Student: The site on this target has a lone tryptophan, with a tyrosine-bearing loop and a helix rich in arginine nearby. The protein is a response regulator transcription factor from a Chloroflexota bacterium, possibly just one domain of it.

Target sequence: MRKARQEEEAVNQGRLEFKDLVIDLNERRVFHDSSEVLLTHTEFDLLAFLASNAGKVLSREKILNHVWGYEYPIETRVIDVHIRNLRRKIEQDPSHPFFILAVPGIGYRFTSAGKLG

Starting minibinder, 72 residues: QRIEDFLLRILLAQLARAGRDYAEEAADVLGDPDLSDAEKRVVLRELADDFRFLRKIILRRIAKALKKKAAQ

A model of the two together, with the target as the first chain:
Amino acid sequence: MRKARQEEEAVNQGRLEFKDLVIDLNERRVFHDSSEVLLTHTEFDLLAFLASNAGKVLSREKILNHVWGYEYPIETRVIDVHIRNLRRKIEQDPSHPFFILAVPGIGYRFTSAGKLG
Amino acid sequence: QRIEDFLLRILLAQLARAGRDYAEEAADVLGDPDLSDAEKRVVLRELADDFRFLRKIILRRIAKALKKKAAQ
């Protein structure tokens, strides 16, 4: 019969979808409600790391090491500034975020993988 | 109107928004009492680099659209 399910899974490998947000990992582009959201290199790397680990709590140190490298000793709060700026671009209400959730005392978590809706 | 004129309007709006975002983000950093002066300098440098990158992408897209418009 048909193998459409396997082909759809293979076609979606470079692509993360959450509600109305689409992250194209291969082309490094982001779309909200089908409209492109332009991100800097730093913002995309931050979003891609968080979204690729959806559901997992990522510590500030782990995020720093992945996105900015190991030698960032005085800037743990610098991540919070970049999270705030990223939220302004992808969250409907940055004050009540849906995608990027703070985990007090630890770091951040992206909403669980997959579609909501 | 032509597709290129519509695209140019979108790209110009994106450029204007990127500039407003950068200015607002920089002002937020400068006024943040919880950031040390060293932290402010690091973040402001990163914000400037980020804006330069984004501006470069948008200007490249504008140049491409203008080239297509000039051809027809």

Tutor: Every structure and effect on binding we discuss is inferred by computation, not observed. Each round is compared with the best design so far.

Student: The first swap is the binder's Leu35 to Ile. This loop leucine only grazes the target's Arg77 and Val81.

Tutor: The calculation disfavors it, and no reliable binding pose emerges. Such light contacts explain little, though branching near the backbone may strain the loop.

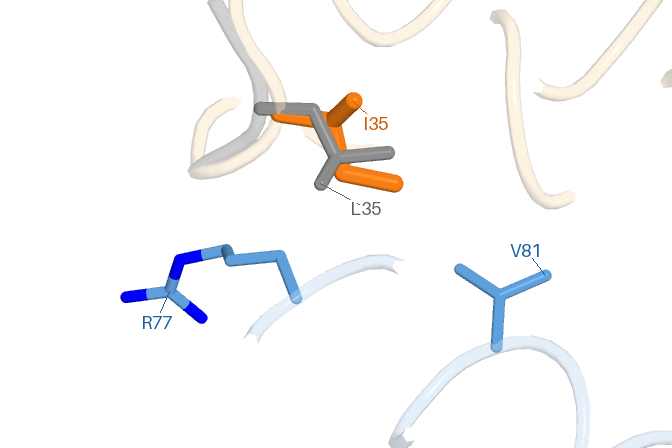
Leu35 to Ile beside Arg77 and Val81, with the old side chain gray, the new one orange and target residues blue. These views use one predicted model apiece and draw its polar contacts as dashes; some don't hold up in repeat predictions, and the text doesn't count them.

Student: What about Leu47 to Gly, in the binder's second helix? The leucine just brushes the target's Asn85.

Tutor: That is inferior by the score, with no dependable placement on the target. Glycine may loosen the helix or remove packing within the binder.

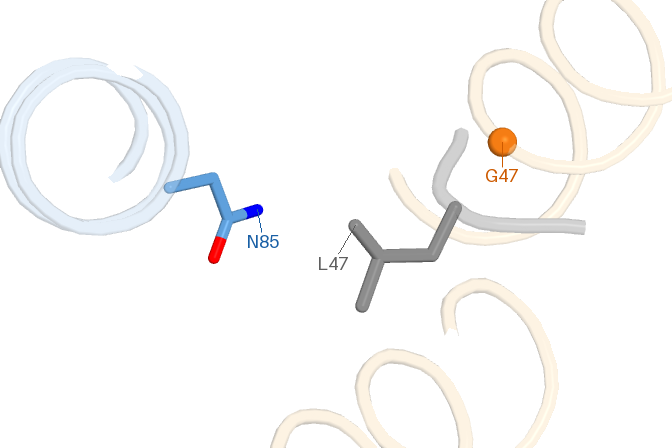
Leu47 to Gly, shown with the target's Asn85.

Student: Further along that helix, Leu54 rests against the target's Leu38 and Thr40. How does Leu54 to Ile fare?

Tutor: The modelled interface deteriorates, and the pose becomes uncertain. The two residues are equally large, so shape probably matters: isoleucine branches closer to the backbone.

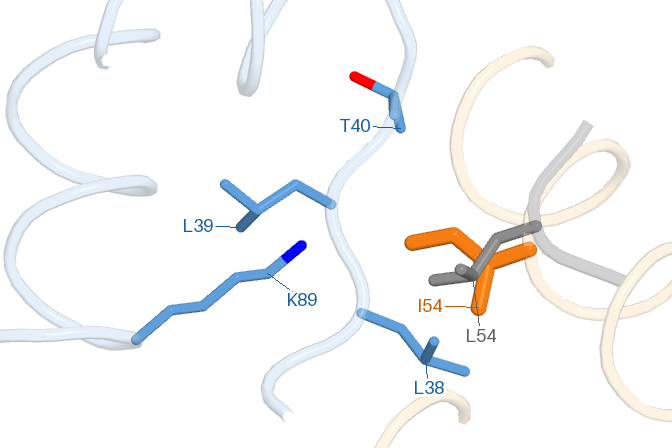
Leu54 to Ile near the target's Leu38, Leu39, Thr40 and Lys89.

Student: Next come Phe53 to Gln and Leu54 to Glu together. Phe53 lies against the target's Thr40 and His41, and Leu54 against Leu38 and Thr40.

Tutor: The pair is disfavored by the calculation, which finds no convincing pose. Losing an aromatic ring or putting charge beside the target's Leu38 could hurt, but we cannot separate them.

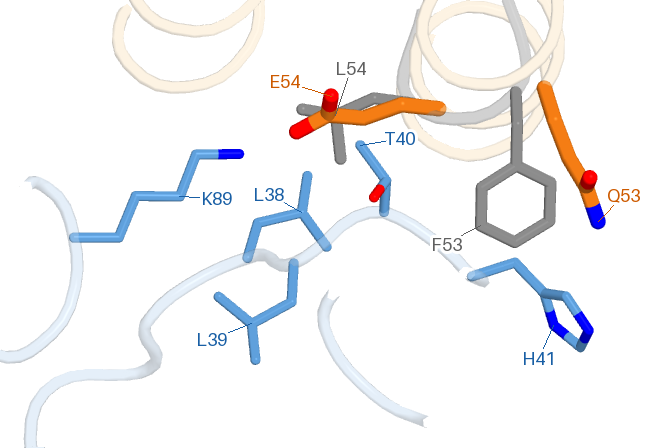
Phe53 to Gln and Leu54 to Glu, with the target's Leu38, Leu39, Thr40, His41 and Lys89.

Student: And Glu46 to Arg with Ile58 to Lys? Both are in the second helix, where Glu46 hydrogen-bonds to the target's Tyr72 and His82, and Ile58 touches its Leu38.

Tutor: By the score, this is inferior, and its placement is unreliable. Arginine may crowd the aromatic residues, or lysine may suit Leu38 poorly.

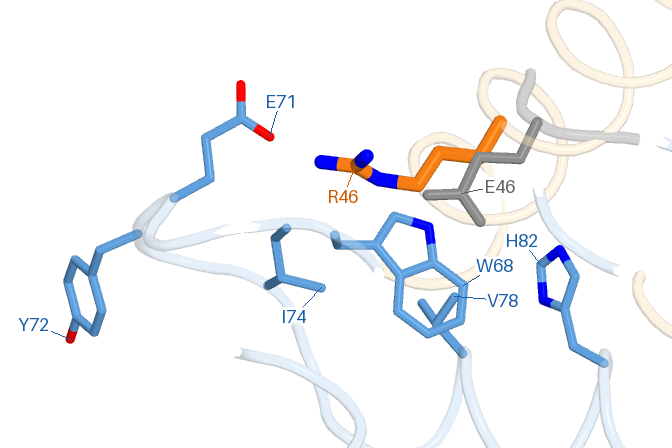
Glu46 to Arg among the target's Trp68, Glu71, Tyr72, Ile74, Val78 and His82.

Student: On the same helix, Asp50 contacts the target's Thr40 and hydrogen-bonds to its Thr42. What does Asp50 to Val do?

Tutor: The modelled interface deteriorates, leaving no trustworthy pose. Valine's side chain cannot accept a hydrogen bond, so it probably makes a poor partner for those threonines.

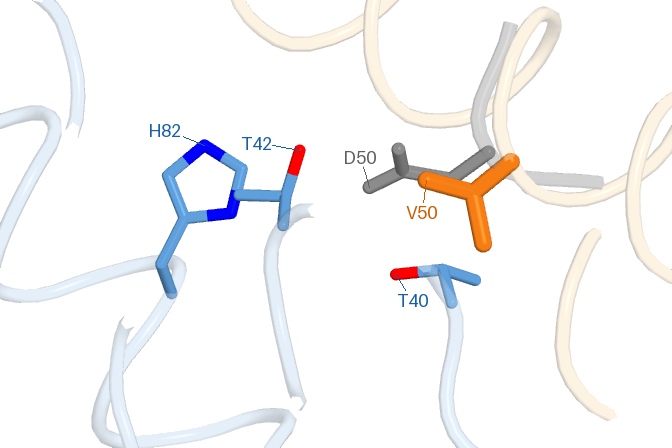
Asp50 to Val, overlaid on the earlier pose, with the target's Thr40, Thr42 and His82.

Student: Now Glu25 to Phe and Val42 to Phe. Glu25, in the first helix, touches the target's Asn85 and sits near its like-charged Glu43. Val42, in the second, touches Tyr72.

Tutor: The calculation strongly favors the pair, and it becomes the best design so far. Phe25 lies against the target's Asn85 and Lys89, while Phe42 meets Trp68, Tyr72 and Ile74. The binder's Asp21 also reaches Lys89 and its Glu46 leans on Trp68, though Phe53 leaves Thr40. Relieved repulsion and broader packing are plausible reasons, but neither swap can take the credit alone.

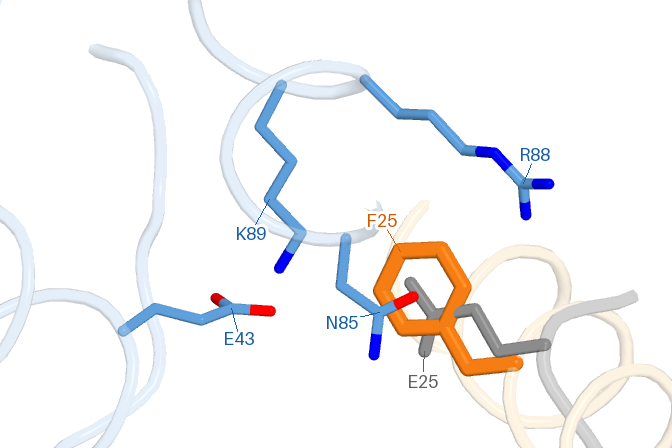
Glu25 to Phe near the target's Glu43, Asn85, Arg88 and Lys89.

Student: With that ring against the target's Asn85 and Lys89, what happens with Phe25 to Leu?

Tutor: The result is far inferior by the score, with no credible pose. Leucine is also uncharged and hydrophobic, so those properties seem insufficient. The broad, flat ring may be what fits.

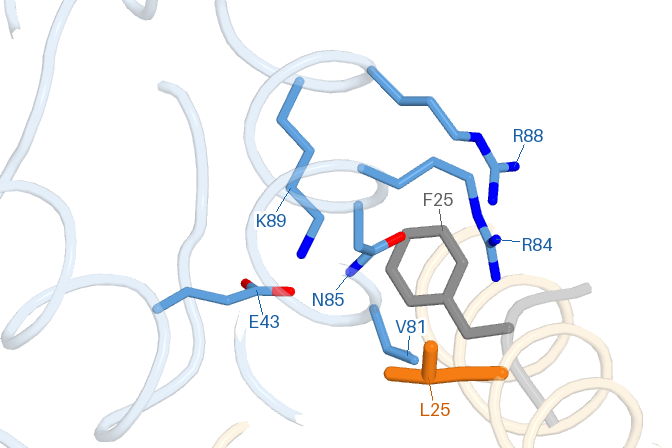
Phe25 to Leu, with the target's Glu43, Val81, Arg84, Asn85, Arg88 and Lys89.

Student: Consider Leu35 to Asp with Leu54 to Phe. Leu35 now sits against the target's Arg77 and Val81, and Leu54 against its Leu38.

Tutor: The modelled interface deteriorates sharply, and the binder adopts a different pose. Asp35 forms salt bridges with the target's Arg84 and Arg88, while Phe54 finds no lasting contact. The new charge pairs apparently cannot offset the disrupted fit, whichever swap causes it.

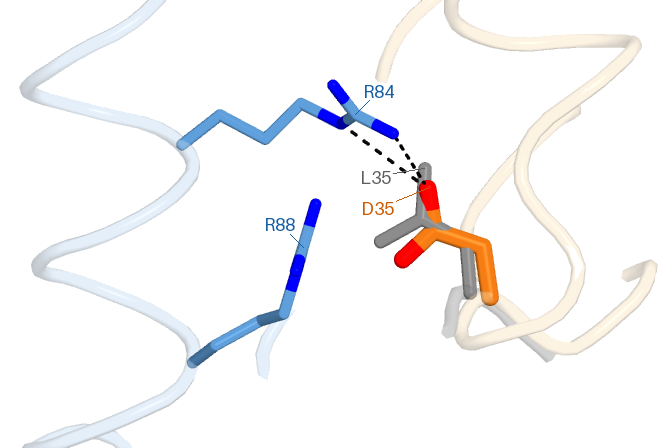
Leu35 to Asp by the target's Arg84 and Arg88, with the old binder overlaid on the new pose.

Student: How about Glu46 to Asp? The glutamate currently hydrogen-bonds to the target's Thr42, Trp68 and His82, and leans on Trp68.

Tutor: It is disfavored by the calculation. Asp46 keeps the bonds to Trp68 and His82 and presses against His82, but loses Thr42, and the binder's Asp21 leaves Lys89. A shorter side chain may hold the charge awkwardly among these rings.

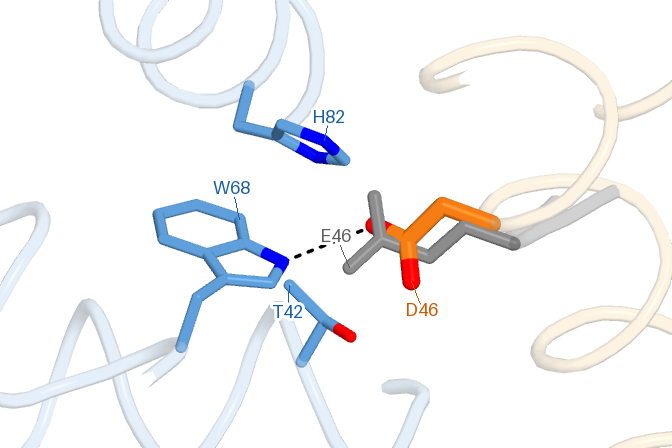
Glu46 to Asp with the target's Thr42, Trp68 and His82.

Student: Then there is Glu39 to Asp, in the second helix. Glu39 touches the target's Glu75 and Val78 and forms a salt bridge with Arg77.

Tutor: Here the score is far inferior. Asp39 still touches Val78, but loses the salt bridge and lies near Glu75's negative charge. The binder's Asp34 gains packing against Arg77, while Asp21 loses Lys89. Glutamate's extra length probably carries the charge to the arginine.

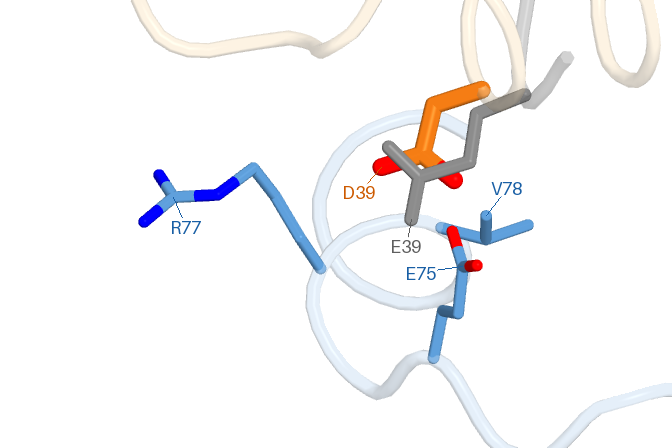
Glu39 to Asp beside the target's Glu75, Arg77 and Val78.

Student: Back at the ring lying on the target's Asn85 and Lys89, what about Phe25 to Gln?

Tutor: The modelled interface deteriorates. Gln25 retains only Asn85, while the binder's Asp21 loses Lys89 and its Glu39 loses Val78. Glutamine costs less than leucine, which again suggests that the ring's shape matters more than hydrophobicity alone.

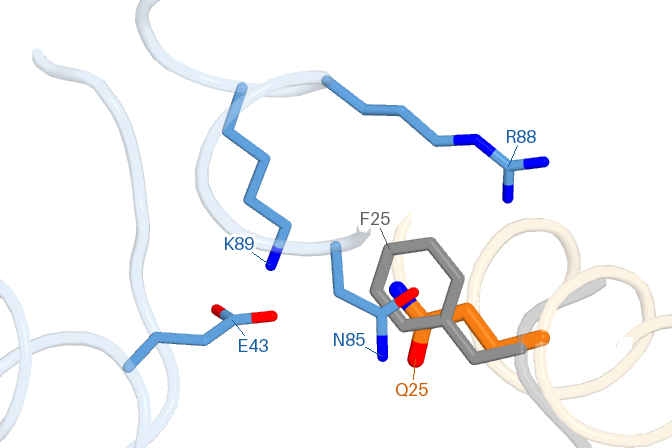
Phe25 to Gln near the target's Glu43, Asn85, Arg88 and Lys89.

Student: Take Glu39 to Lys with Val43 to Tyr. Glu39 pairs with the target's Arg77 and touches Glu75 and Val78. Val43, a helical turn away, also touches Val78.

Tutor: The calculation strongly disfavors them and settles on no reliable pose. Lysine may repel Arg77, and tyrosine may be too bulky against Val78. Either could be responsible.

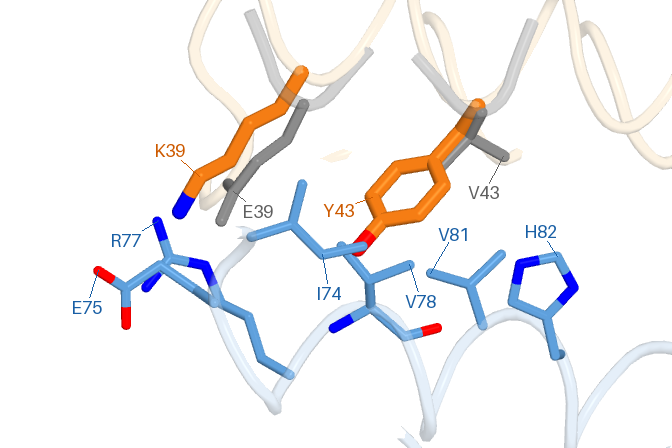
Glu39 to Lys and Val43 to Tyr, overlaid on the earlier pose, with the target's Ile74, Glu75, Arg77, Val78, Val81 and His82.

Student: In the first helix, Gln14 touches the target's Leu38. How does Gln14 to Trp turn out?

Tutor: It is much inferior by the score. Trp14 covers the target's Glu36 as well as Leu38, the binder's Phe25 moves from Lys89 to Val81, and Asp28 pairs with Arg84. However, Glu39 loses its salt bridge to Arg77. The bulky ring may shift the binder enough to break that distant link.

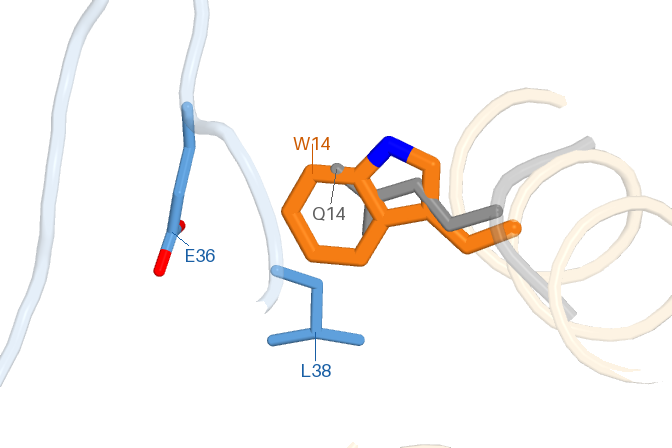
Gln14 to Trp by the target's Glu36 and Leu38.

Student: What about Glu46 to Gly? The glutamate still leans on the target's Trp68 and hydrogen-bonds to it, Thr42 and His82.

Tutor: The modelled interface improves, making this the best design so far. Gly46 has no persistent target contact. Instead, Phe25 trades the target's Lys89 for Val81 and His82, and the binder's Asp21 forms a salt bridge with Lys89. Clearing out a confined, charged side chain may let the ring settle closer. That would also fit the results with aspartate and arginine.

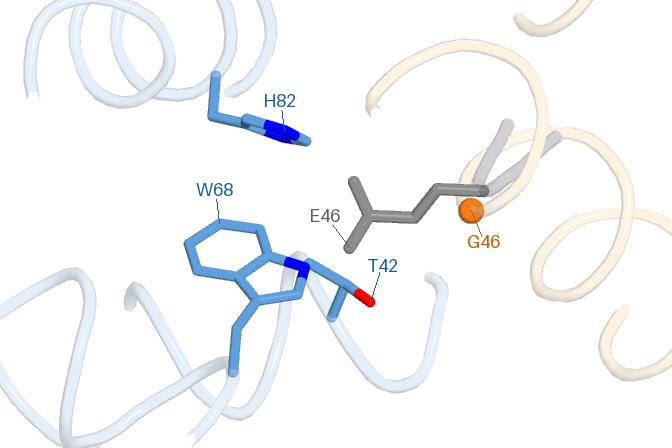
Glu46 to Gly with the target's Thr42, Trp68 and His82.

Student: In this design, Leu54 rests on the target's Thr40. What comes of Leu54 to Gln?

Tutor: It is favored by the calculation and carried forward, along with Gly46. Gln54 touches the target's Leu38 and Thr40 and hydrogen-bonds to the backbone of Leu39. The binder's Arg17 gains Leu38, although Ile58 loses it, Phe42 leaves Trp68, and Asp50 drops a hydrogen bond to Thr40. A slender, neutral amide probably suits this exposed backbone, since it can donate a hydrogen bond where leucine, isoleucine, phenylalanine and glutamate cannot.

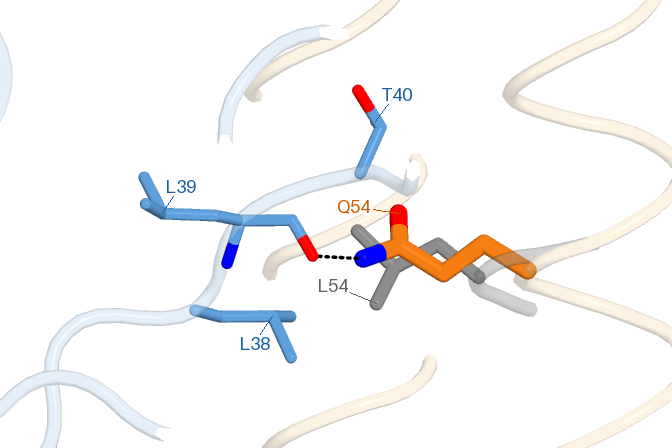
Leu54 to Gln alongside the target's Leu38, Leu39 and Thr40.

Student: Phe42 now lies against the target's Tyr72, Pro73 and Ile74. And Phe42 to Tyr?

Tutor: That swap is inferior by the score. Tyr42 keeps only Ile74. Phe25 slips from the target's Val81 and His82 back to Lys89, and the binder's Asp28 loses its salt bridge with Arg84. The added hydroxyl may fit poorly against the loop and displace the binder.

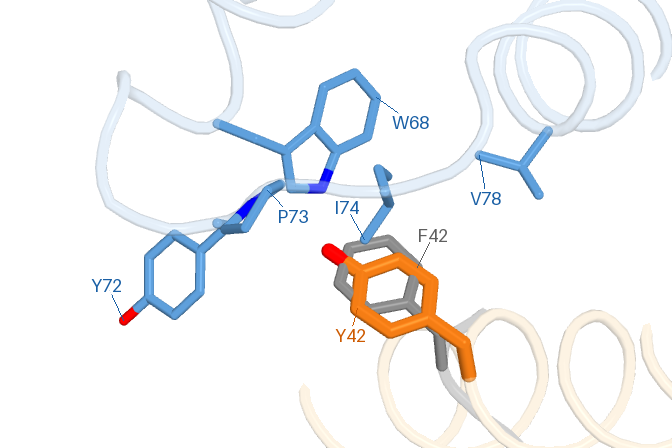
Phe42 to Tyr among the target's Trp68, Tyr72, Pro73, Ile74 and Val78.

Student: Which design is best overall?

Tutor: The one carrying Glu25 to Phe, Val42 to Phe, Glu46 to Gly and Leu54 to Gln. It is far superior to the start by the score, and its interface is predicted with confidence.

Its sequence: QRIEDFLLRILLAQLARAGRDYAEFAADVLGDPDLSDAEKRFVLRGLADDFRFQRKIILRRIAKALKKKAAQ

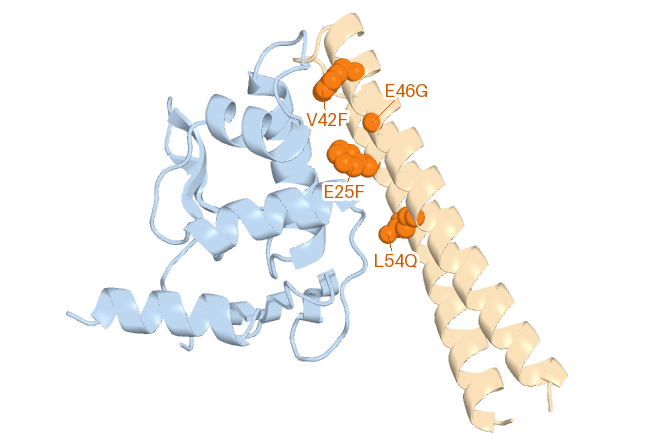
The final complex, with the target pale blue, the binder pale orange and side chains that differ from the start as orange spheres.

Student: So what does this target want from a binder?

Tutor: The predictions favor phenylalanine at binder position 25, against the target's Val81, His82 and Asn85, and at 42, against Tyr72, Pro73 and Ile74. They favor glycine at 46 and a neutral amide at 54 that can reach the backbone of the target's Leu39.

They also favor keeping the binder's Glu39, long enough to reach Arg77, and Asp50, bonded to Thr42. Around these, the binder's Asp21, Asp28 and Asp32 meet the target's basic patch of Arg84, Arg88 and Lys89. Binder Leu35 and Val43 cover the target's Val81 and Val78 respectively, and binder Phe53 lies on His41.

The predictions argue against leucine or glutamine at 25, tyrosine at 42, aspartate at 39 or 46, isoleucine at 35 or 54, glycine at 47, valine at 50 and tryptophan at 14. In these models, a swap's own contacts count for less than how it leaves the whole binder seated.